Q: The target is a Bet v I/Major latex protein domain-containing protein from Lamiales.

Target sequence: MGKLVSQISIRWEGEVFQLFLSPNHFSNICPDIIHSVDLVASQWGSVDSIILWNYNIEIIEAVNYENKSIRYKVIEGDVMQVYNEFKICVDVSAINEEENLVTWTNEYDKKSEAMPEPTLILEAGLAMTKQIENHPIIFPN

Starting nanobody, numbered sequentially: QVQLVESGGGLVQAGGSLRLSCAASGSTFRFFNSGWYRQAPGKQRELVAAIRFLGITNYADSVKGRFTLSRDNAKNTVYLQMNSLKPEDTAVYYCNVGGRRSYWGQGTQVTVSS

A model of the two together, with the target as the first chain:
Amino acid sequence: MGKLVSQISIRWEGEVFQLFLSPNHFSNICPDIIHSVDLVASQWGSVDSIILWNYNIEIIEAVNYENKSIRYKVIEGDVMQVYNEFKICVDVSAINEEENLVTWTNEYDKKSEAMPEPTLILEAGLAMTKQIENHPIIFPN
Amino acid sequence: QVQLVESGGGLVQAGGSLRLSCAASGSTFRFFNSGWYRQAPGKQRELVAAIRFLGITNYADSVKGRFTLSRDNAKNTVYLQMNSLKPEDTAVYYCNVGGRRSYWGQGTQVTVSS
């Protein structure tokens, strides 16, 4: 079993955790990284919802609203050709009123020692998180 | 705004080789699936070779063993090495990056003479 962890801090006026709960905006936020995010089953932000991210189908396995943590499990797609198991956790913690620390964790079981470490998957998460800073905020008034 | 610059096409005799290159500008395509398609006159565009962002490759049956796809993520470039070329490989070859919201190159002509 393997694990990769990385963090990035961002400044954004909106609720960062809500973007990860309802991630349908990411194809507009960072089309160079995420070309599509589609709800396949259930509803956005709920445990057991099934989401198509680019080429992989993921289920929300757990949400902790108090700690602002989401765990996704990859259930279909290219990732499952390289790994027996792949989970992606995203955690959001406030540094201050304007800054959030976003932590990405990949937990995985490679199909063989010859399979690559998922550094590109982790890098994609960090890169999409950075792009949030450039996204305009729509205030609900 | 990704632009794809294709190169390496041309005229070659049967049994010869060509190497196609597709370089992305403006952004990285290492997060996307990419590859090559081709279209001969009067035929539908068909997949030739694809490389998924995790490195998994697949090839059309007609080119397996003769064509090799590779990717250099540092240079945002994908390559198609075409060996043992046949007249039926004659087509316009198109680079593709990104799946559904995909970017296409302008195409490069490959002509294989008998």

A: Every structure and every rise, fall or lack of change in binding here is computed, not measured.

Q: In CDR1, binder Phe32 packs against target Asp32, Ile33 and His35. Briefly: F32L and predicted binding?

A: Improves it, and the mutation carries forward. Leucine keeps only target Asp32, but binder Phe31 reaches target Ala127 and binder Tyr103 hydrogen-bonds to target Asp32. The smaller side chain may let its neighbours settle better.

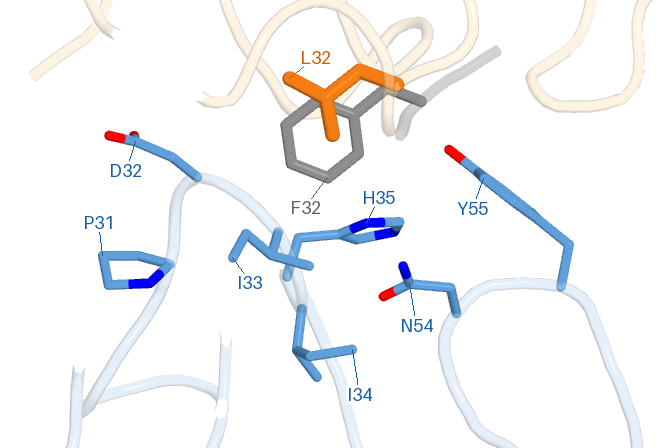
F32L near target Asp32, Ile33 and His35, with the old side chain gray, the new one orange and target residues blue. Each close-up shows one of several predicted models, with close polar atoms joined by dashes; some don't hold up in repeat predictions, and the text doesn't count them.

Q: Binder Arg30 meets target Leu120 and Glu123, binder Leu54 meets target Asp78, Val79 and Ile121, and binder Gly98 grazes target Tyr55. Gain, loss or no change from R30N/L54I/G98F?

A: A large predicted loss, with no reliable docking. Asparagine cannot keep arginine's salt bridge to target Glu123, though any of the mutations could be responsible.

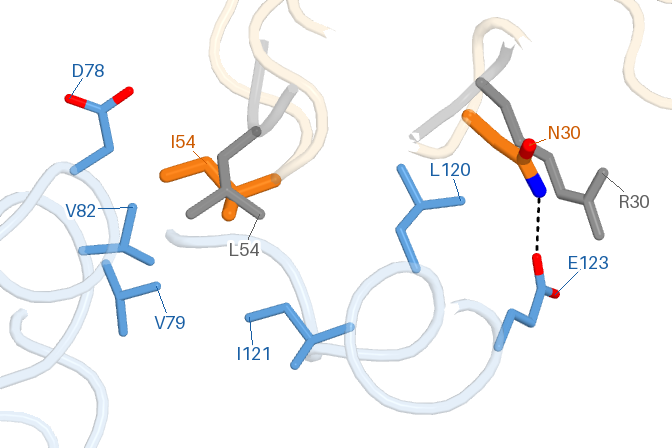
R30N and L54I near target Val79, Leu120, Ile121 and Glu123.

Q: In CDR2, binder Phe53 rests on target Leu120 and Ile121. Is the F53Y variant predicted to strengthen or weaken binding?

A: Neither; predicted binding stays about the same, and phenylalanine stays. Tyrosine touches only target Leu120, and its hydroxyl finds no evident partner.

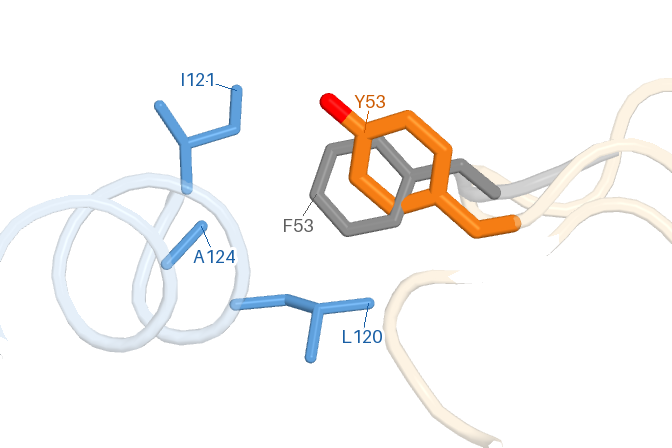
F53Y beside target Leu120, Ile121 and Ala124.

Q: Binder Thr28 touches target Asp32 and Ile33, binder Phe53 covers target Leu120 and Ile121, and binder Gly99 brushes target Tyr55. Would you expect T28D/F53M/G99L to help engagement?

A: Yes, it should help greatly, and this becomes the working design. Binder Asp28 has no steady partner, binder Met53 meets target Ile121, and binder Leu99 packs against target Ile33 and His35. Binder Arg100 gains a backbone hydrogen bond with target Pro31. Leucine plausibly fills space glycine left empty, but its share is not isolated.

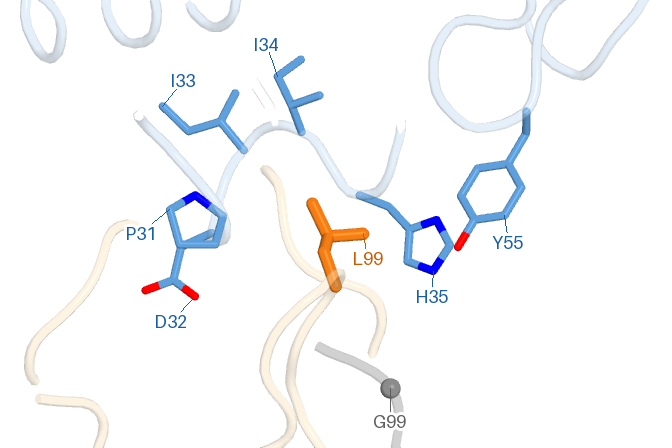
G99L near target Ile33, His35 and Tyr55, with the old binder laid onto the new pose.

Q: In CDR3, binder Arg100 hydrogen-bonds to target Ser27, Asn28, Pro31 and His35, while binder Arg101 salt-bridges to target Asp32. Briefly: R100Y/R101I and predicted binding?

A: Impairs it severely, leaving no dependable pose. Both positive charges and several hydrogen-bond donors disappear, probably loosening this loop's hold.

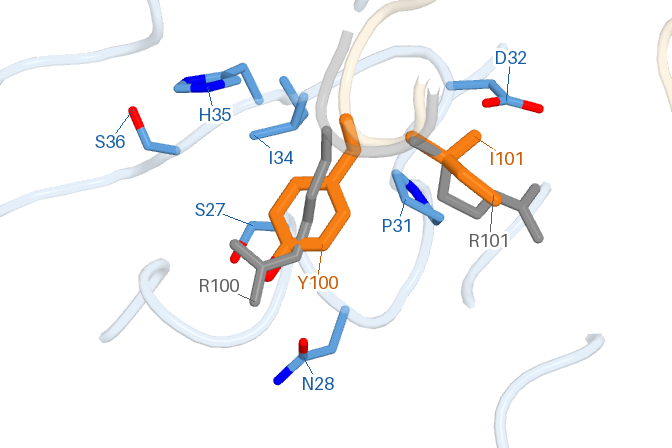
R100Y/R101I near target Asn28, Pro31 and Asp32, with the variant laid onto the earlier pose.

Q: Binder Leu54 lies against target Asp78, Val79 and Ile121, and binder Arg100 bonds along the target loop around Pro31. Gain, loss or no change from L54I/R100L?

A: A large predicted loss, and the binder shifts. Binder Ile54 trades target Ile121 for Val82, while binder Leu100 only skims target Leu52. Losing arginine's hydrogen bonds is a likely cause, though isoleucine may contribute.

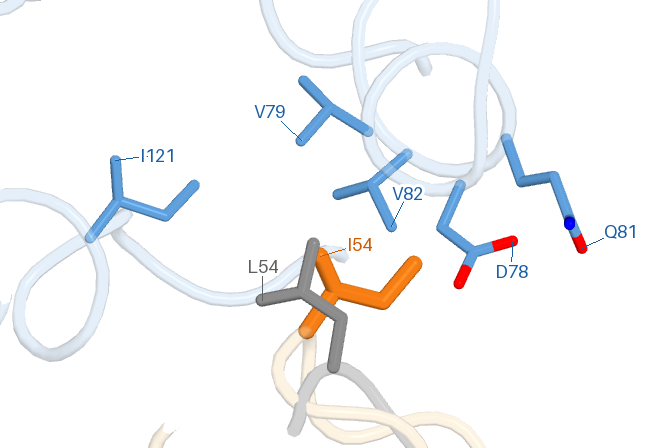
L54I among target Asp78, Val79, Val82 and Ile121.

Q: Binder Arg30 pairs with target Glu123, and binder Asn33 and Tyr103 hydrogen-bond to target Tyr55 and Asp32, respectively. Is R30V/N33I/Y103S predicted to strengthen or weaken binding?

A: Predicted to weaken it sharply, with no credible placement. Valine and isoleucine cannot form those polar links, and serine is probably too short to replace tyrosine.

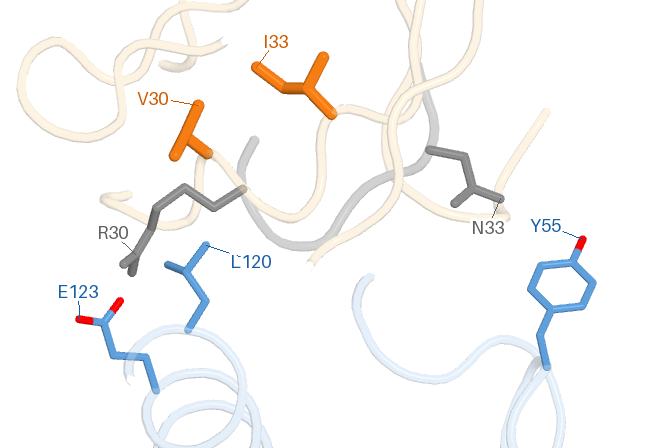
R30V and N33I near target Tyr55, Leu120 and Glu123.

Q: Binder Arg52 rests on target Tyr55 and salt-bridges to Asp78, while binder Leu99 covers target Ile33 and His35. Would you expect R52L/L99N to help engagement?

A: No, it should hinder engagement badly, and no convincing pose emerges. Removing a charge pair and putting an amide against a hydrophobic contact could both hurt.

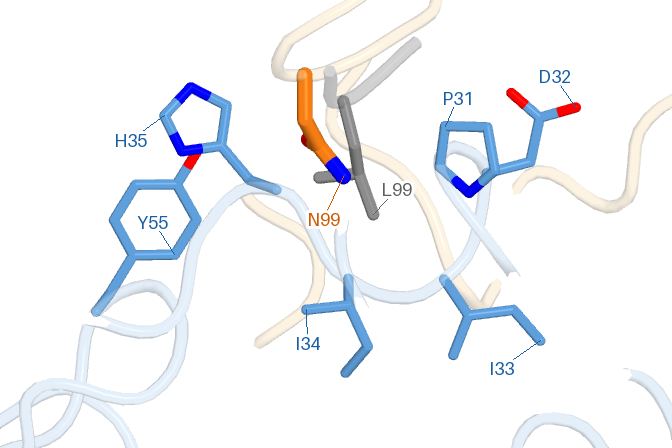
L99N near target Ile33 and His35, with the variant laid onto the earlier pose.

Q: Binder Asn33 hydrogen-bonds to target Tyr55, and binder Ile56 leans on target Asp78 and Gln81. Briefly: N33Y/I56N and predicted binding?

A: Impairs it greatly, and the docking is uncertain. The added ring may crowd target Tyr55, while asparagine offers less packing surface than isoleucine.

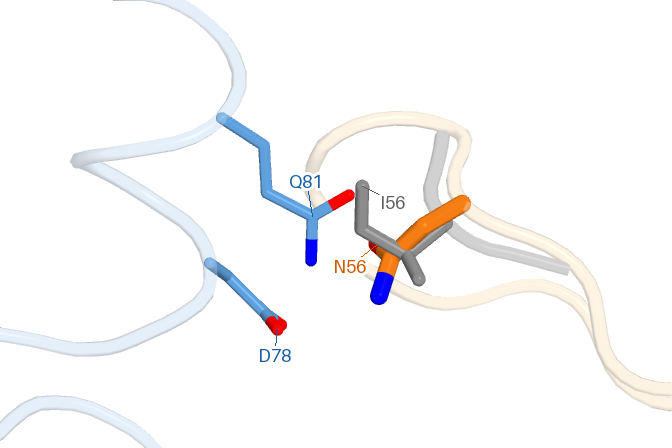
I56N near target Asp78 and Gln81, with the variant laid onto the earlier pose.

Q: Binder Ser27 grazes target Asp32, binder Tyr103 hydrogen-bonds to it, and binder Arg52 pairs with target Asp78. Gain, loss or no change from S27Q/R52I/Y103L?

A: A predicted loss, with a shifted pose. Binder Gln27 packs against target Asp32, binder Ile52 touches target Asp78 without a salt bridge, and binder Leu103 has no lasting contact. The new packing apparently cannot repay the lost polar bonds.

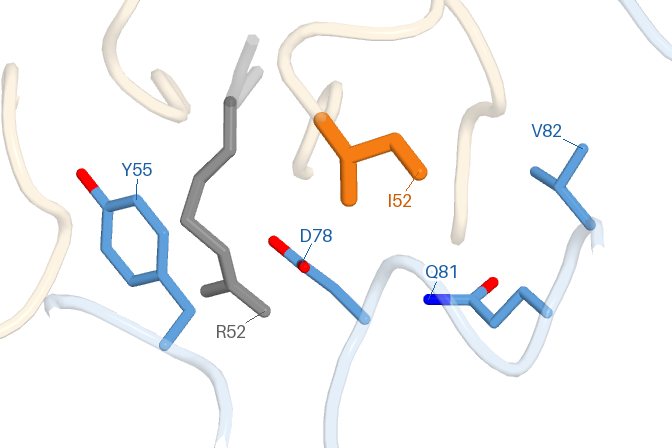
R52I beside target Tyr55 and Asp78.

Q: Binder Arg30 and Arg101 pair with target Glu123 and Asp32, respectively, and binder Ile56 touches target Asp78 and Gln81. Is R30Y/I56V/R101M predicted to strengthen or weaken binding?

A: Predicted to weaken it greatly, without a trustworthy pose. Neutralising both arginines seems a likelier cause than trimming isoleucine, but the effects are not separated.

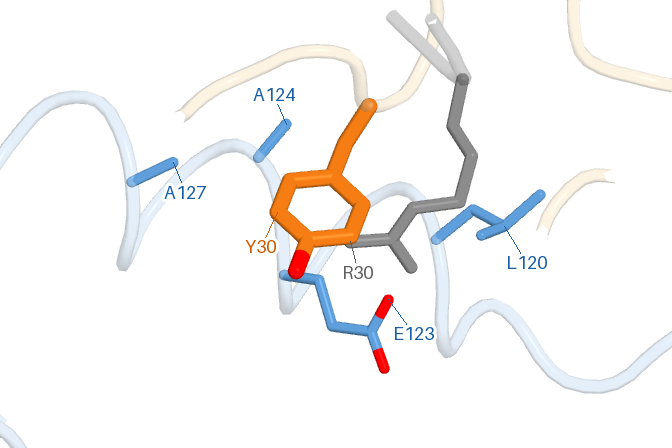
R30Y near target Leu120 and Glu123.

Q: Binder Phe31 nestles among target Ile33, Glu123, Ala124 and Ala127, binder Leu32 touches target Asp32, and binder Asn33 bonds to target Tyr55. Would you expect F31R/L32I/N33I to help engagement?

A: No, it should hinder it severely, and no reliable pose remains. Arginine brings charge into a mostly nonpolar patch and asparagine's hydrogen bond goes, either of which could be costly.

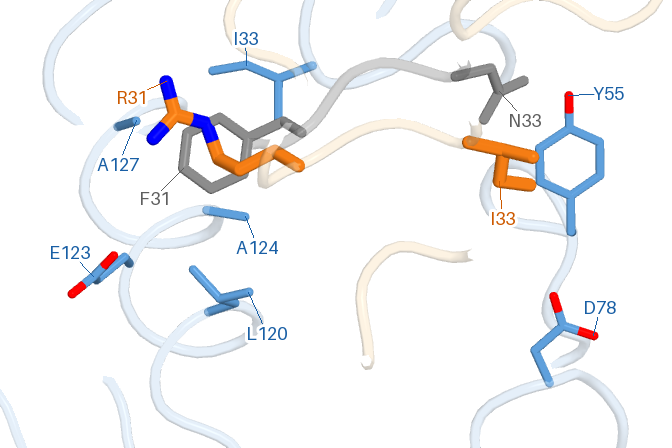
F31R and N33I near target Ile33, Tyr55, Ala124 and Ala127.

Q: Binder Ser27 only brushes target Asp32, and binder Ser34 has no steady target contact. Briefly: S27V/S34A and predicted binding?

A: Improves it, and both join the working design. Binder Val27 packs against target Asp32, while binder Ala34 still lacks a partner. The extra packing may help, or alanine may act indirectly by steadying the nanobody.

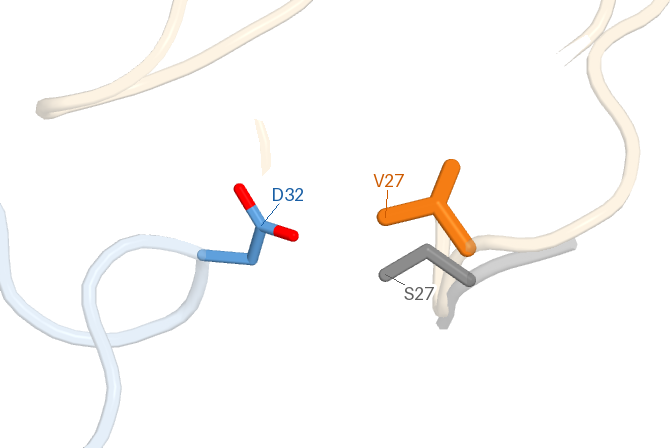
S27V beside target Asp32.

Q: Binder Leu54 contacts target Asp78, Val79 and Ile121, binder Ile56 contacts target Asp78 and Gln81, and binder Tyr103 bonds to target Asp32. Gain, loss or no change from L54V/I56Y/Y103L?

A: A large predicted loss, with no settled placement. Valine may fall short, the new tyrosine may crowd the target, and leucine cannot supply the hydrogen bond.

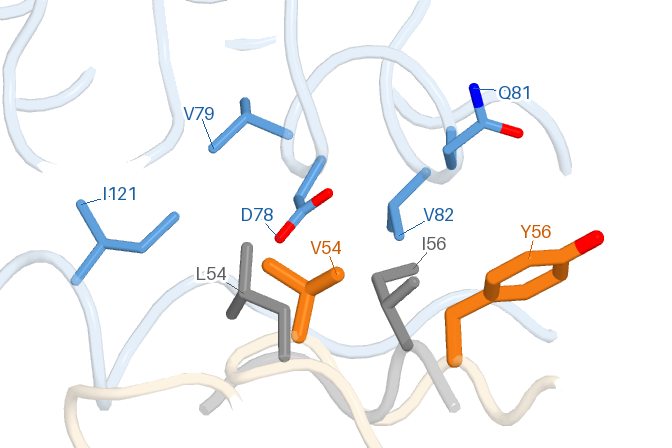
L54V and I56Y near target Asp78, Val79, Gln81 and Ile121.

Q: Binder Arg52 lies against target Tyr55 and pairs with Asp78. Is R52L alone predicted to strengthen or weaken binding?

A: Predicted to weaken it sharply, leaving no dependable pose. This isolates the arginine and suggests its salt bridge matters. Why the variant carrying isoleucine here suffers less is unclear.

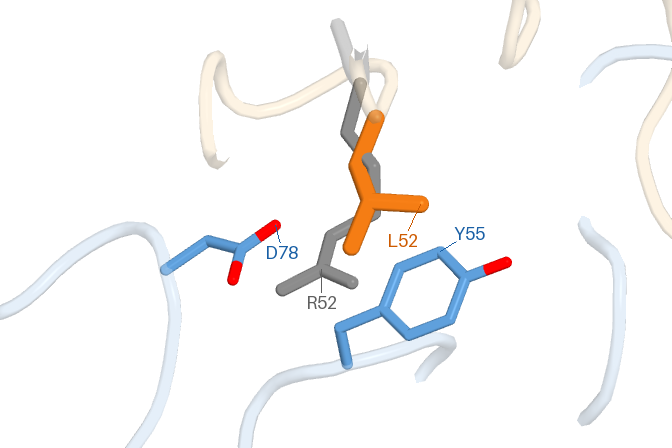
R52L near target Tyr55 and Asp78, with the variant laid onto the earlier pose.

Q: Binder Leu32 packs against target Asp32. Would you expect L32R to help engagement?

A: No, it should hinder it greatly, despite forming a salt bridge with that aspartate. Binder Val27 loses target Asp32, binder Arg100 loses its bond to target Asn28, and binder Arg101 leaves target Pro31. Another long, positive side chain probably disturbs a site already served by binder Arg101.

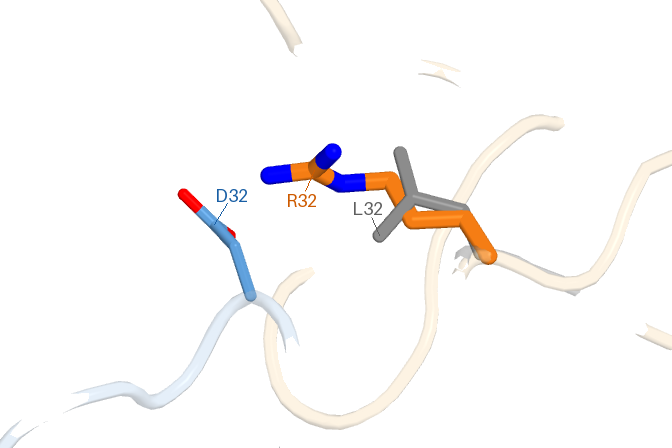
L32R beside target Asp32.

Q: Binder Arg30 and Arg52 pair with target Glu123 and Asp78, respectively, and binder Phe31 sits among target Ile33, Ala124 and Ala127. Briefly: R30Y/F31S/R52S and predicted binding?

A: Impairs it severely, with no credible docking. Both salt bridges and the ring's hydrophobic packing go together, so no single mutation can be blamed.

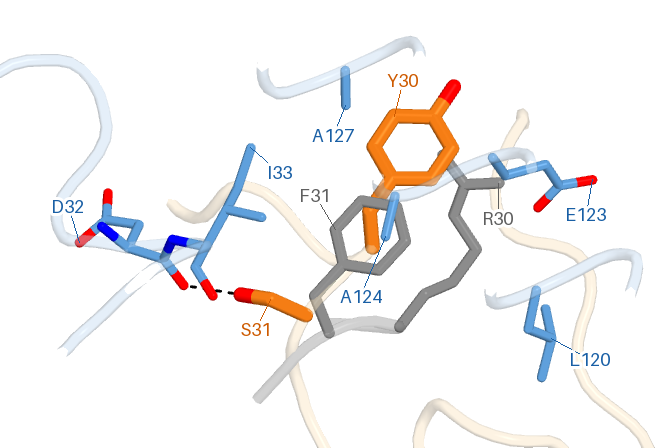
R30Y and F31S near target Ile33, Leu120, Glu123 and Ala124.

Q: Binder Arg52 pairs with target Asp78, and binder Arg101 with target Asp32. Gain, loss or no change from R52S/R101K?

A: A large predicted loss, and the pose is unresolved. Lysine keeps the charge but serine does not, so the change at binder position 52 could suffice to explain it.

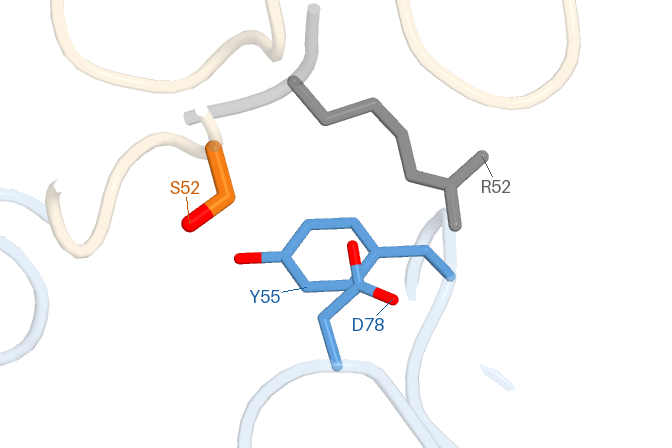
R52S near target Tyr55 and Asp78.

Q: Which design comes out best overall?

A: The one carrying S27V/T28D/F32L/S34A/F53M/G99L, which has a confidently modelled interface and is predicted to bind far better than the start.

Final sequence: QVQLVESGGGLVQAGGSLRLSCAASGVDFRFLNAGWYRQAPGKQRELVAAIRMLGITNYADSVKGRFTLSRDNAKNTVYLQMNSLKPEDTAVYYCNVGLRRSYWGQGTQVTVSS

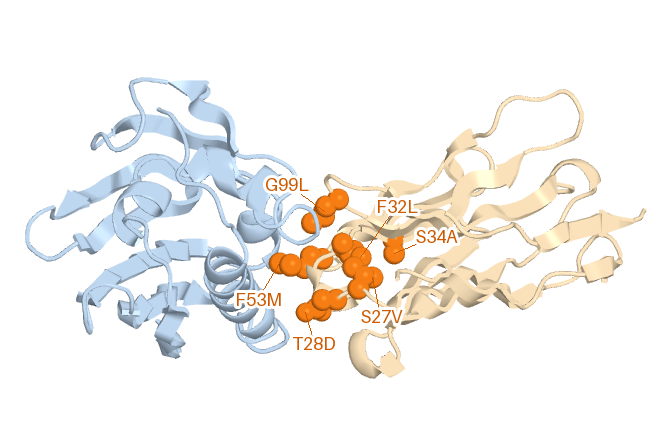
The final complex, with the target pale blue, the binder pale orange and side chains that differ from the start as orange spheres.

Q: What does this target want from a binder?

A: The predictions favor arginines at binder positions 30, 52 and 101, facing target Glu123, Asp78 and Asp32, and another at 100 bonding around target Asn28 and Pro31. Binder Asn33 and Tyr103 add hydrogen bonds to target Tyr55 and Asp32. Of these, only binder Arg52 is tested alone.

They also favor hydrophobic packing: binder Phe31 against target Ile33, Ala124 and Ala127, binder Leu54 against target Val79 and Ile121, binder Ile56 against target Gln81, and binder Leu99 against target Ile33 and His35. Modest aliphatic side chains suit binder positions 27 and 32, while 53 tolerates some variety. The predictions argue against stripping the arginines, making the packing residues polar, or crowding target Asp32 with an arginine at binder position 32.